# Mutations in a nanobody against a Rhizobium enzyme

The target was a putative metal-sulfur cluster biosynthetic enzyme from an unclassified Rhizobium, possibly a single domain of it.

Target sequence: MCGPSLTRDAVLDALREIEDPEVATSIVDLGLIYDISISEDGFVIVEMTTTTRFCPASGFLTEAVKIRLEALEQVSKAQVRLVYDPPWSPDMAQLFSF

Starting nanobody: QVQLVESGGGLVQAGGSLRLSCAASGFTDGIKVMYWYRQAPGKEREWVAAIGARSGSTRYADSVKGRFTISRDNAKNTVYLQMNSLKPEDTAVYYCNVMRRYSDGLMKPYWGQGTQVTVSA

Predicted starting complex, target first:
């Protein structure tokens, strides 16, 4: 077996660096990531949602995700699929101390 | 793993009422949101209602707002859908769905088997 080069954990770690600009919180901590698919040739598909259906920052977020993942050495191409089913809820966010 | 079992479906005349139940068991600690969905013959599954597992906040699809109520019991492992003023277009298989947060932050869905609701004219 050629050494494993790309894992779901590595993808999630990279995604944690991206913050939702409206909430200033990691998109992973907000519970916005619904699925990650990694093909054997390094093609990554991320299914994610936004906090609202018509979020004006959605294009910004999808581009940021794509750029961040394609910066990973093992990723050949990344695609982001925005999904709104099921609808996101604030309950999905990790609770934070204030 | 989370297991979901729906019940309470049946045949009812238009204008009538039904109460659906969904019992969750297994690893329920990570459940963040509980949903009801429905799927009519030949149509895609659609979201109907949601309730926050911790907050209790509710949301509804426009087509059922004012007629359906989602709720939880004190046991926290059962969710209900009270369906009033039922219409023939409410005929569908109704599914319970939960979104569970894994420790790495990924949100994963779990689905029940569904319960049939038939509303006759």
């Amino acid at each position: 077996m050629c050494g494993p080069s790309l894992t779901r954990d590595a993808v999630l770690d990279a995604l944690r660096e991206i913050e939702d600009p409206e909430v200033a919180t990691s998109i992973v901590d907000l519970g916005l990531i619904y699925d990650i698919s990694i093909s054997e040739d390094g093609f990554v598909i991320v299914e994610m949602t936004t906090t609202t259906r018509f979020c004006p920052a959605s294009g910004f977020l999808t581009e940021a995700v794509k750029i961040r993942l394609e910066a990973l050495e093992q990723v050949s191409k990344a695609q982001v699929r925005l999904v709104y089913d099921p609808p996101w809820s604030p309950d999905m966010a990790q609770l934070f101390s204030f | 793993q989370v297991q979901l079992v729906e019940s309470g479906g049946g045949l009812v005349q238009a204008g009538g009422s039904l109460r659906l139940s969904c019992a969750a068991s297994g690893f329920t600690d990570g459940i963040k949101v509980m949903y009801w969905y429905r799927q009519a013959p030949g149509k895609e599954r659609e979201w109907v209602a949601a309730i926050g597992a911790r907050s209790g906040s509710t949301r509804y699809a426009d087509s059922v707002k004012g007629r359906f109520t989602i709720s939880r019991d004190n046991a926290k492992n059962t969710v209900y859908l009270q369906m009033n003023s039922l219409k023939p277009e409410d005929t569908a298989v109704y599914y319970c769905n939960v979104m569970r947060r894994y420790s790495d932050g990924l949100m994963k869905p779990y689905w029940g088997q569904g319960t049939q609701v038939t509303v006759s004219a």

The site included the target's helical residues Arg8, Asp9, Leu12, Arg16, Val28, Asp29, Asp91 and Met92, strand residues Tyr34 and Asp35, and loop residues such as Ile33, Asp85, Pro86 and Pro87. Numbering is sequential along each chain, not by an antibody scheme. All structures and outcomes were computed, not measured in an assay.

## Step 1: Lys32 to Arg

The binder's Lys32, in CDR1, rested against target Met92. The predicted effect of Arg was stronger binding, and the variant became the running best. Arg32 packed against target Asp91 and Met92 and hydrogen-bonded to the backbone of both and of Ala93. Its guanidinium group probably bridged carbonyls that a lysine amine could not reach together.

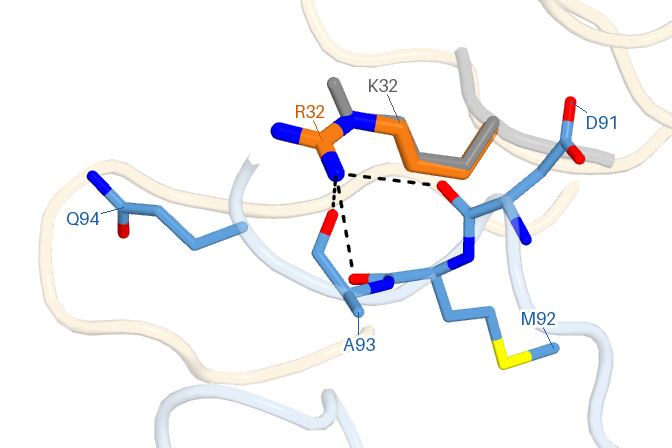
Lys32 to Arg, with the old side chain in gray, the new in orange and target Asp91, Met92, Ala93 and Gln94 in blue. Only one of the repeated predictions is pictured each time, with dashes for its possible hydrogen bonds; the text follows the consensus of the predictions, so the two can differ.

## Step 2: Gly52 to Tyr

In CDR2, binder Gly52 grazed target Asp91. For the Tyr variant, predicted binding strength shrank sharply. No reliable pose emerged, perhaps because the ring had no room.

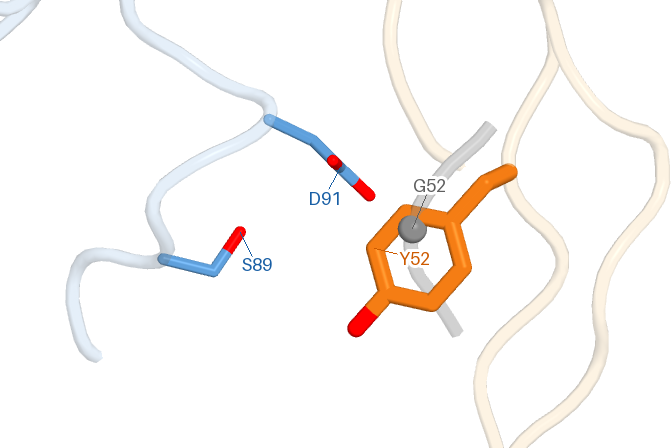
Gly52 to Tyr, with target Ser89 and Asp91.

## Step 3: Gly105 to Pro

Binder Gly105, in CDR3, lay lightly against target Val28, Gly31 and Ile33. The change to Pro was predicted to hurt binding badly. The complex was uncertain, and proline's rigid backbone may have distorted the loop.

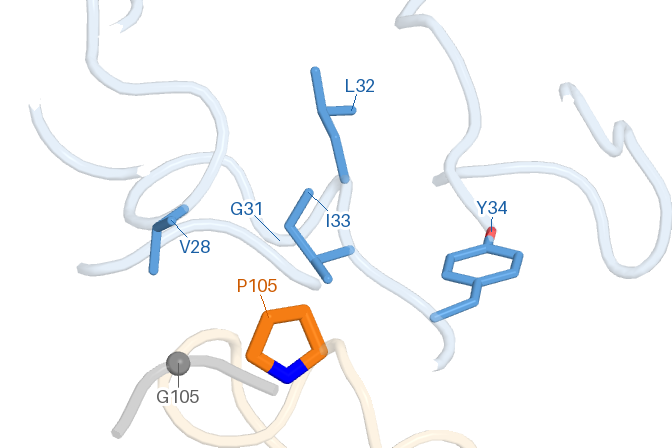
Gly105 to Pro, laid onto the earlier pose, with target Val28, Gly31 and Ile33.

## Step 4: Ser57 to Arg

Binder Ser57, in CDR2, had no steady contact with the target. Predicted binding by the Arg variant surpassed that of the running best, so the mutation was carried forward. Arg57 made no steady contact either. Elsewhere, binder Tyr35 gained packing against target Met92, and binder Pro109 against target Tyr34. Hydrogen bonds were lost from the backbone of binder Ala53 and Arg54 to target Asp91, and from binder Arg59 to target Trp88. The contacts did not clearly explain the gain.

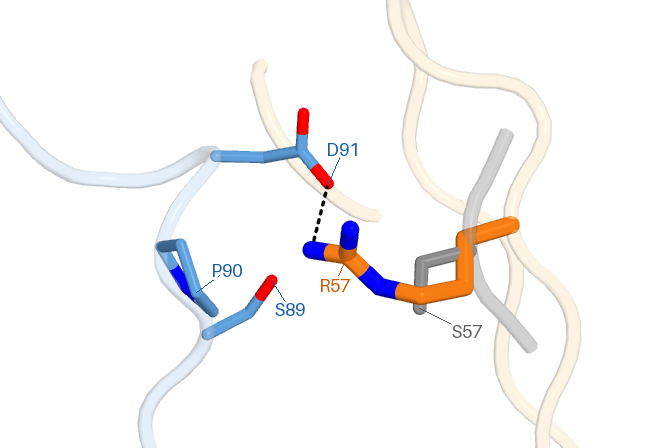
Ser57 to Arg, with target Ser89, Pro90 and Asp91.

## Step 5: Arg32 to Leu

Binder Arg32 bonded to the target backbone from Asp91 to Ala93. Leu left the modelled hold on the target far looser than that of the running best. No dependable pose was found, plausibly because a hydrocarbon side chain cannot donate hydrogen bonds.

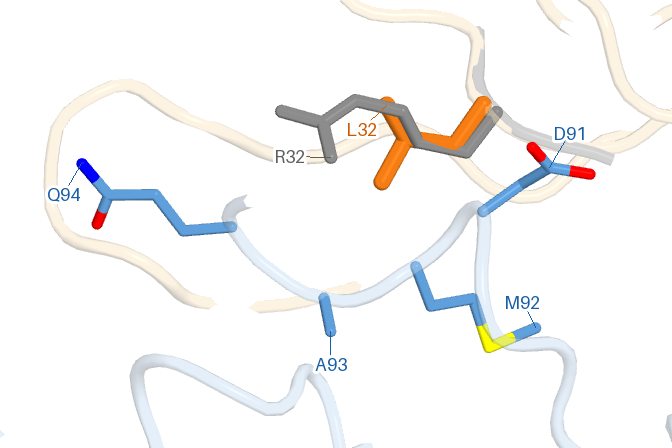
Arg32 to Leu, with target Asp91, Met92 and Ala93.

## Step 6: Arg32 to Tyr

The same binder arginine, which also packed against target Asp91 and Met92, was replaced by Tyr. Against the running best, the variant was predicted to bind much more weakly. Its placement was unresolved, and a hydroxyl on a rigid ring was probably a poor substitute for guanidinium.

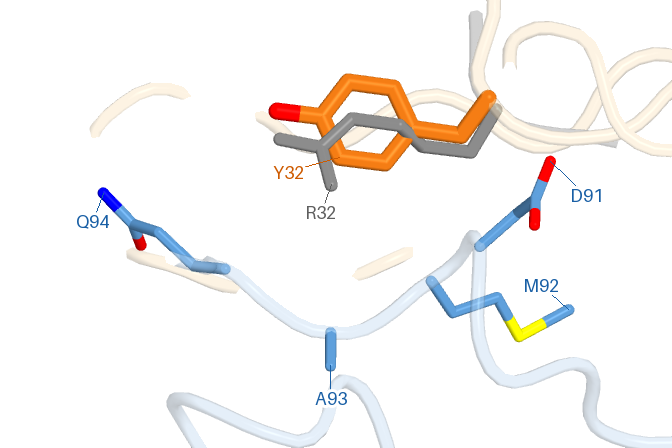
Arg32 to Tyr, with target Asp91, Met92 and Ala93.

## Step 7: Ser55 to Arg

Binder Ser55, in CDR2, hydrogen-bonded to target Asp91. The predicted effect of Arg was far weaker binding. Arg55 lay against target Phe98 instead, and new contacts appeared elsewhere, including a salt bridge from binder Arg59 to target Asp91. Binder Arg32, however, lost its contacts with target Asp91 and its hydrogen bond to Met92. The longer side chain seemed to have shifted the interface at the expense of these contacts.

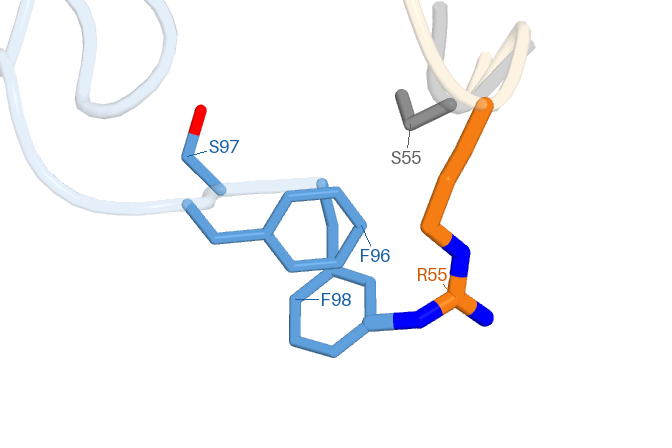
Ser55 to Arg, with the old binder laid onto the new pose, beside target Phe96, Ser97 and Phe98.

## Step 8: Gly105 to Leu

Binder Gly105 now brushed target Arg16 and Val28. With Leu there, the computed strength of binding fell steeply. No trustworthy pose was obtained. Leucine restricts the backbone less than proline does, so added bulk may have been enough to disturb the loop.

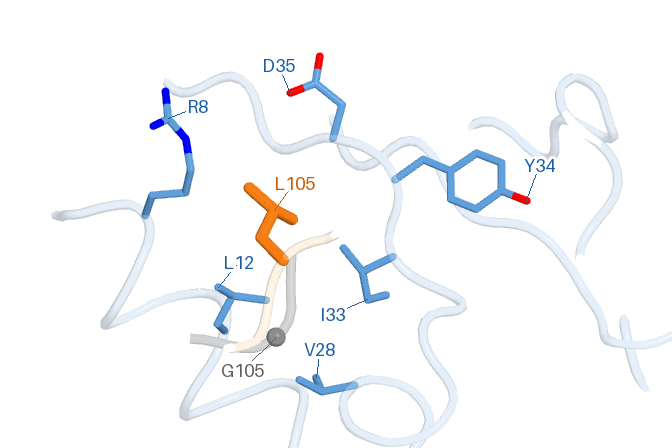
Gly105 to Leu, with target Leu12, Val28 and Ile33.

## Step 9: Tyr35 to Phe

Binder Tyr35, in CDR1, packed against target Pro86, Pro87 and Met92 and hydrogen-bonded to the Pro87 backbone. The change to Phe was predicted to help binding, and it joined the running best. Phe35 kept the packing without the hydrogen bond. On this largely nonpolar patch, burying the hydroxyl may have cost more than its bond returned.

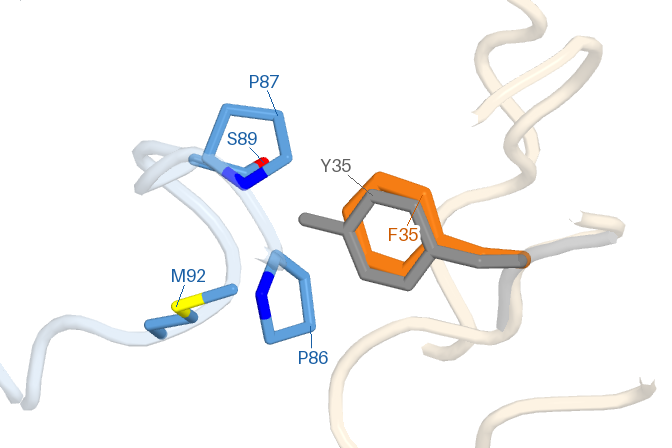
Tyr35 to Phe, with target Pro86, Pro87, Ser89 and Met92.

## Step 10: Arg32 to Lys

Binder Arg32, still bonded to the target backbone from Asp91 to Ala93, was returned to Lys. Predicted binding trailed that of the running best by a wide margin. Lys32 only skimmed target Asp91 and Met92. Since the charge was retained, arginine's reach and spread of hydrogen-bond donors appeared to be what mattered.

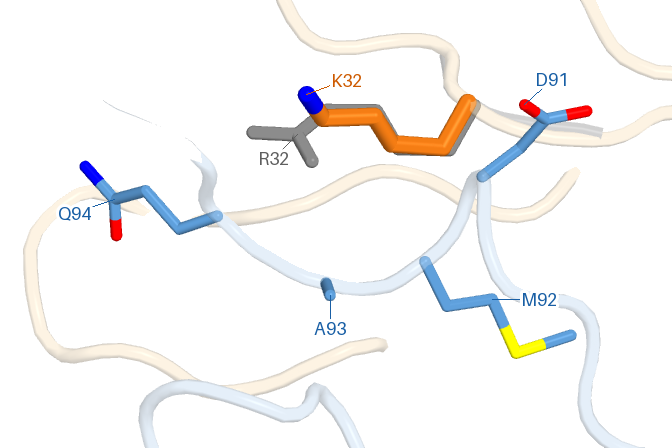
Arg32 to Lys, with target Asp91, Met92 and Ala93.

## Step 11: Arg32 to Pro

Pro was next put in place of binder Arg32 and its contacts with target Asp91, Met92 and Ala93. This left the predicted hold much looser. The pose could not be established. Like the other replacements, proline presumably failed to reproduce the hydrogen bonds, and it may also have strained CDR1.

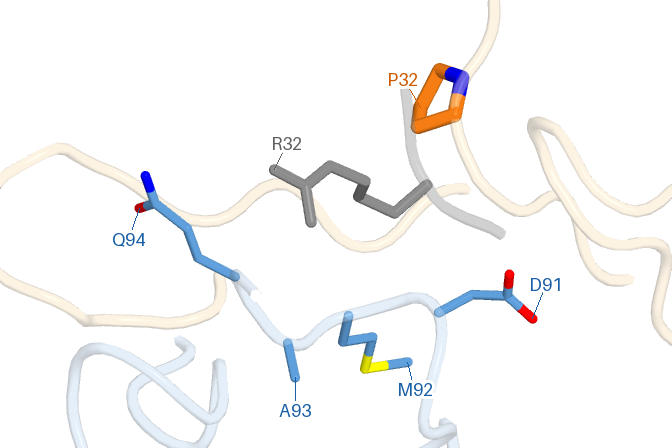
Arg32 to Pro, laid onto the earlier pose, with target Asp91, Met92 and Ala93.

## Step 12: Gly105 to His

Binder Gly105, at the edge of target Arg16 and Val28, was changed to His. Relative to the running best, the variant was expected to bind far more weakly. It had no credible pose, suggesting that a polar ring fitted no better than a nonpolar chain.

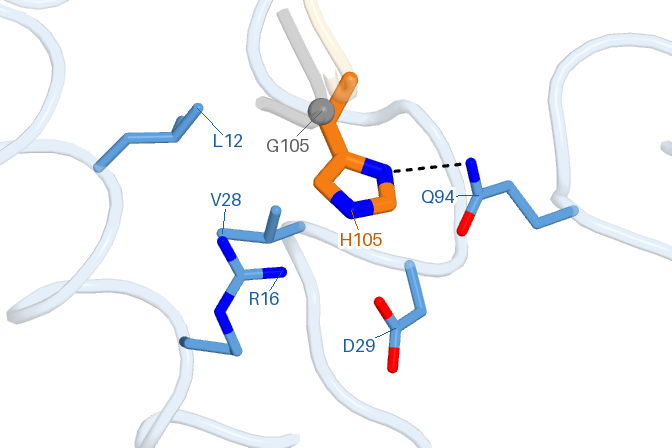
Gly105 to His, with target Leu12, Arg16 and Val28.

## Step 13: Asp104 to Trp

Binder Asp104, in CDR3, formed a salt bridge with target Arg8, packed against Leu12 and bonded through its backbone to Arg16, though it lay near the like-charged Asp9. The computed effect of Trp was much weaker binding. Trp104 made only glancing contacts, while binder Arg101 lost its packing on target Asp29 and binder Leu106 its packing on target Arg8. Any relief of repulsion was apparently outweighed by the lost salt bridge and the disturbed neighbors.

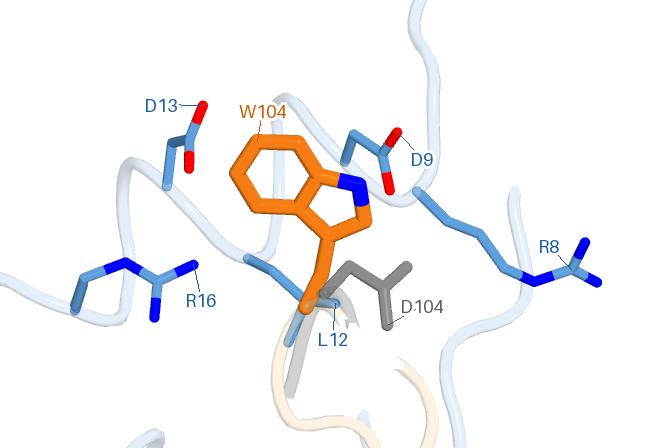
Asp104 to Trp, with target Arg8, Asp9, Leu12 and Arg16.

## Step 14: Arg101 to Leu

Binder Arg101, in CDR3, hydrogen-bonded to the backbone of target Val28, Asp29 and Met92 and to Gln94, and packed against Asp29 and Gln94. For the Leu variant, predicted binding strength dropped greatly. No convincing pose remained, probably because leucine could not link these separate stretches of the target by hydrogen bonds.

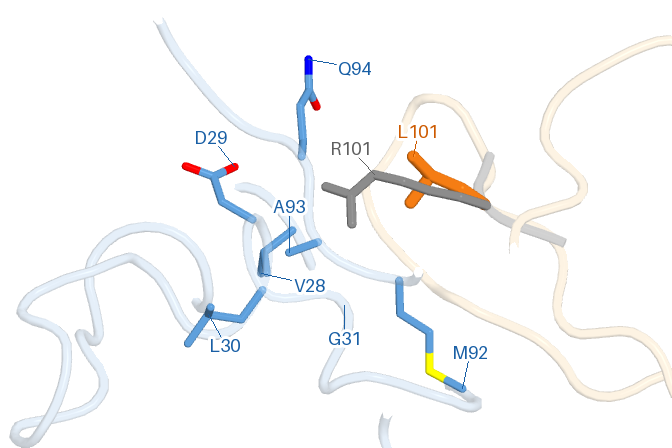
Arg101 to Leu, laid onto the earlier pose, with target Val28, Asp29, Met92 and Gln94.

## Step 15: Leu106 to Glu

Binder Leu106, in CDR3, nestled against target Arg8, Ile33, Tyr34 and Asp35. The change to Glu was predicted to harm binding severely. The arrangement of the complex was doubtful. A carboxylate would likely have given up nonpolar packing and been repelled by target Asp35.

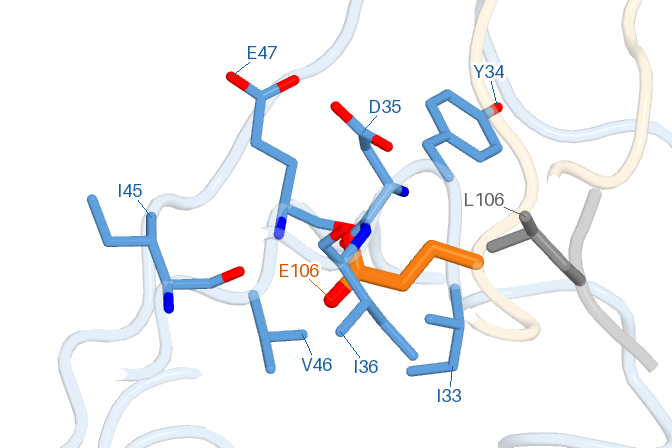
Leu106 to Glu, laid onto the earlier pose, with target Ile33, Tyr34 and Asp35.

## Step 16: Gly105 to Ser

Ser replaced binder Gly105 where it lightly met target Arg16 and Val28. Modelled binding fell far behind that of the running best. Again there was no reliable pose. That even serine was not tolerated suggested either a very tight space or a backbone conformation that suits only glycine.

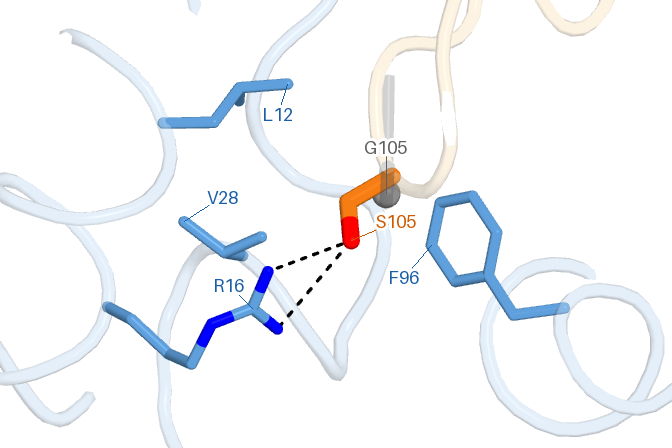
Gly105 to Ser, with target Leu12, Arg16 and Val28.

## Step 17: Leu106 to Val

Binder Leu106, packed against target Arg8 and Ile33 to Asp35, was shortened to Val. This left the predicted hold looser than that of the running best. Val106 kept target Ile33 and gained Leu12, but no longer packed against Arg8, Tyr34 or Asp35. The loss was milder than with Glu, suggesting that nonpolar character preserved part of the fit and leucine's length completed it.

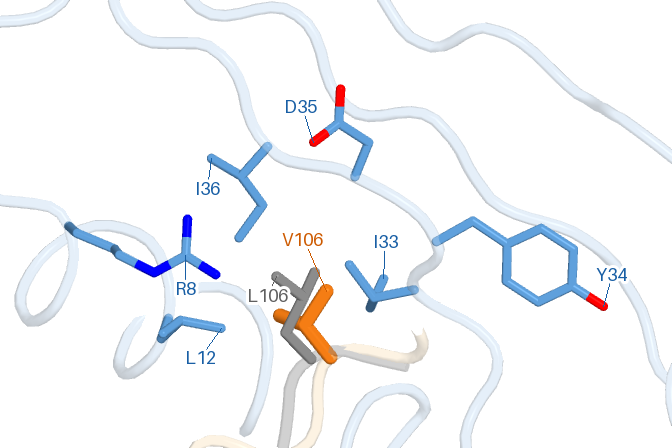
Leu106 to Val, with target Arg8, Leu12, Ile33, Tyr34 and Asp35.

## Step 18: Arg101 to Tyr

Binder Arg101, which linked target Val28 and Asp29 with Met92 and Gln94, was changed to Tyr. Compared with the running best, the variant was predicted to bind far less tightly. Its pose was undetermined. Like leucine, tyrosine probably could not supply arginine's array of hydrogen bonds.

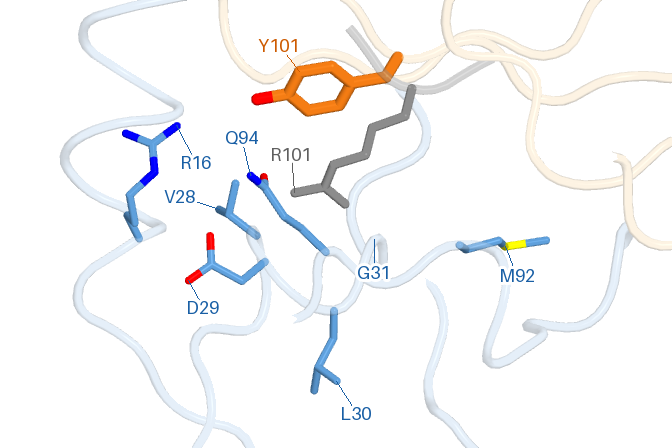
Arg101 to Tyr, laid onto the earlier pose, with target Val28, Asp29, Met92 and Gln94.

## The resulting design

The best design carried Lys32 to Arg, Ser57 to Arg and Tyr35 to Phe. It was predicted to bind far better than the starting nanobody, with a confidently modelled interface.

Final sequence: QVQLVESGGGLVQAGGSLRLSCAASGFTDGIRVMFWYRQAPGKEREWVAAIGARSGRTRYADSVKGRFTISRDNAKNTVYLQMNSLKPEDTAVYYCNVMRRYSDGLMKPYWGQGTQVTVSA

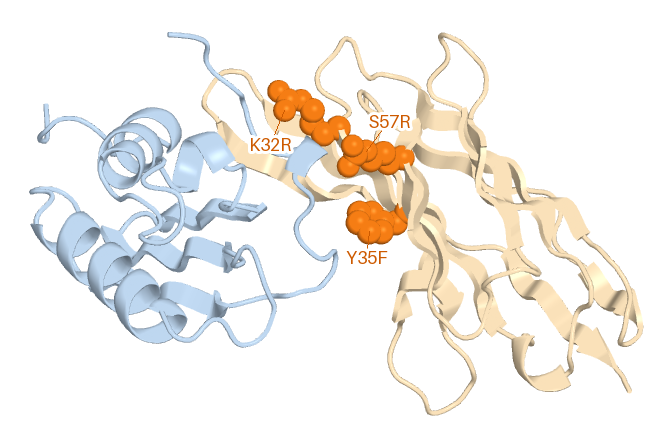
The whole final complex, with the target in pale blue, the binder in pale orange and the side chains that differ from the start as orange spheres.

## What the target wants from a binder

The predictions favored arginine at binder positions 32 and 101, where it donated hydrogen bonds to the target backbone around Met92 and Asp29. They favored Phe over Tyr at binder position 35, against target Pro86, Pro87 and Met92, and a full-length nonpolar Leu at binder position 106, against target Ile33 to Asp35. Binder Asp104, paired with target Arg8, and Ser55, bonded to target Asp91, each outperformed the one bulky replacement tried. Arg was preferred at binder position 57 for reasons that remained unclear.

Binder Val33, Tyr37, Trp47, Met99, Met107, Pro109 and Trp111 supplied further packing, and binder Lys108 paired with target Asp35, but none was varied.

The predictions argued against replacing Arg32 or Arg101, adding a side chain at Gly105, crowding binder positions 52 and 55, and shortening Leu106 or making it acidic.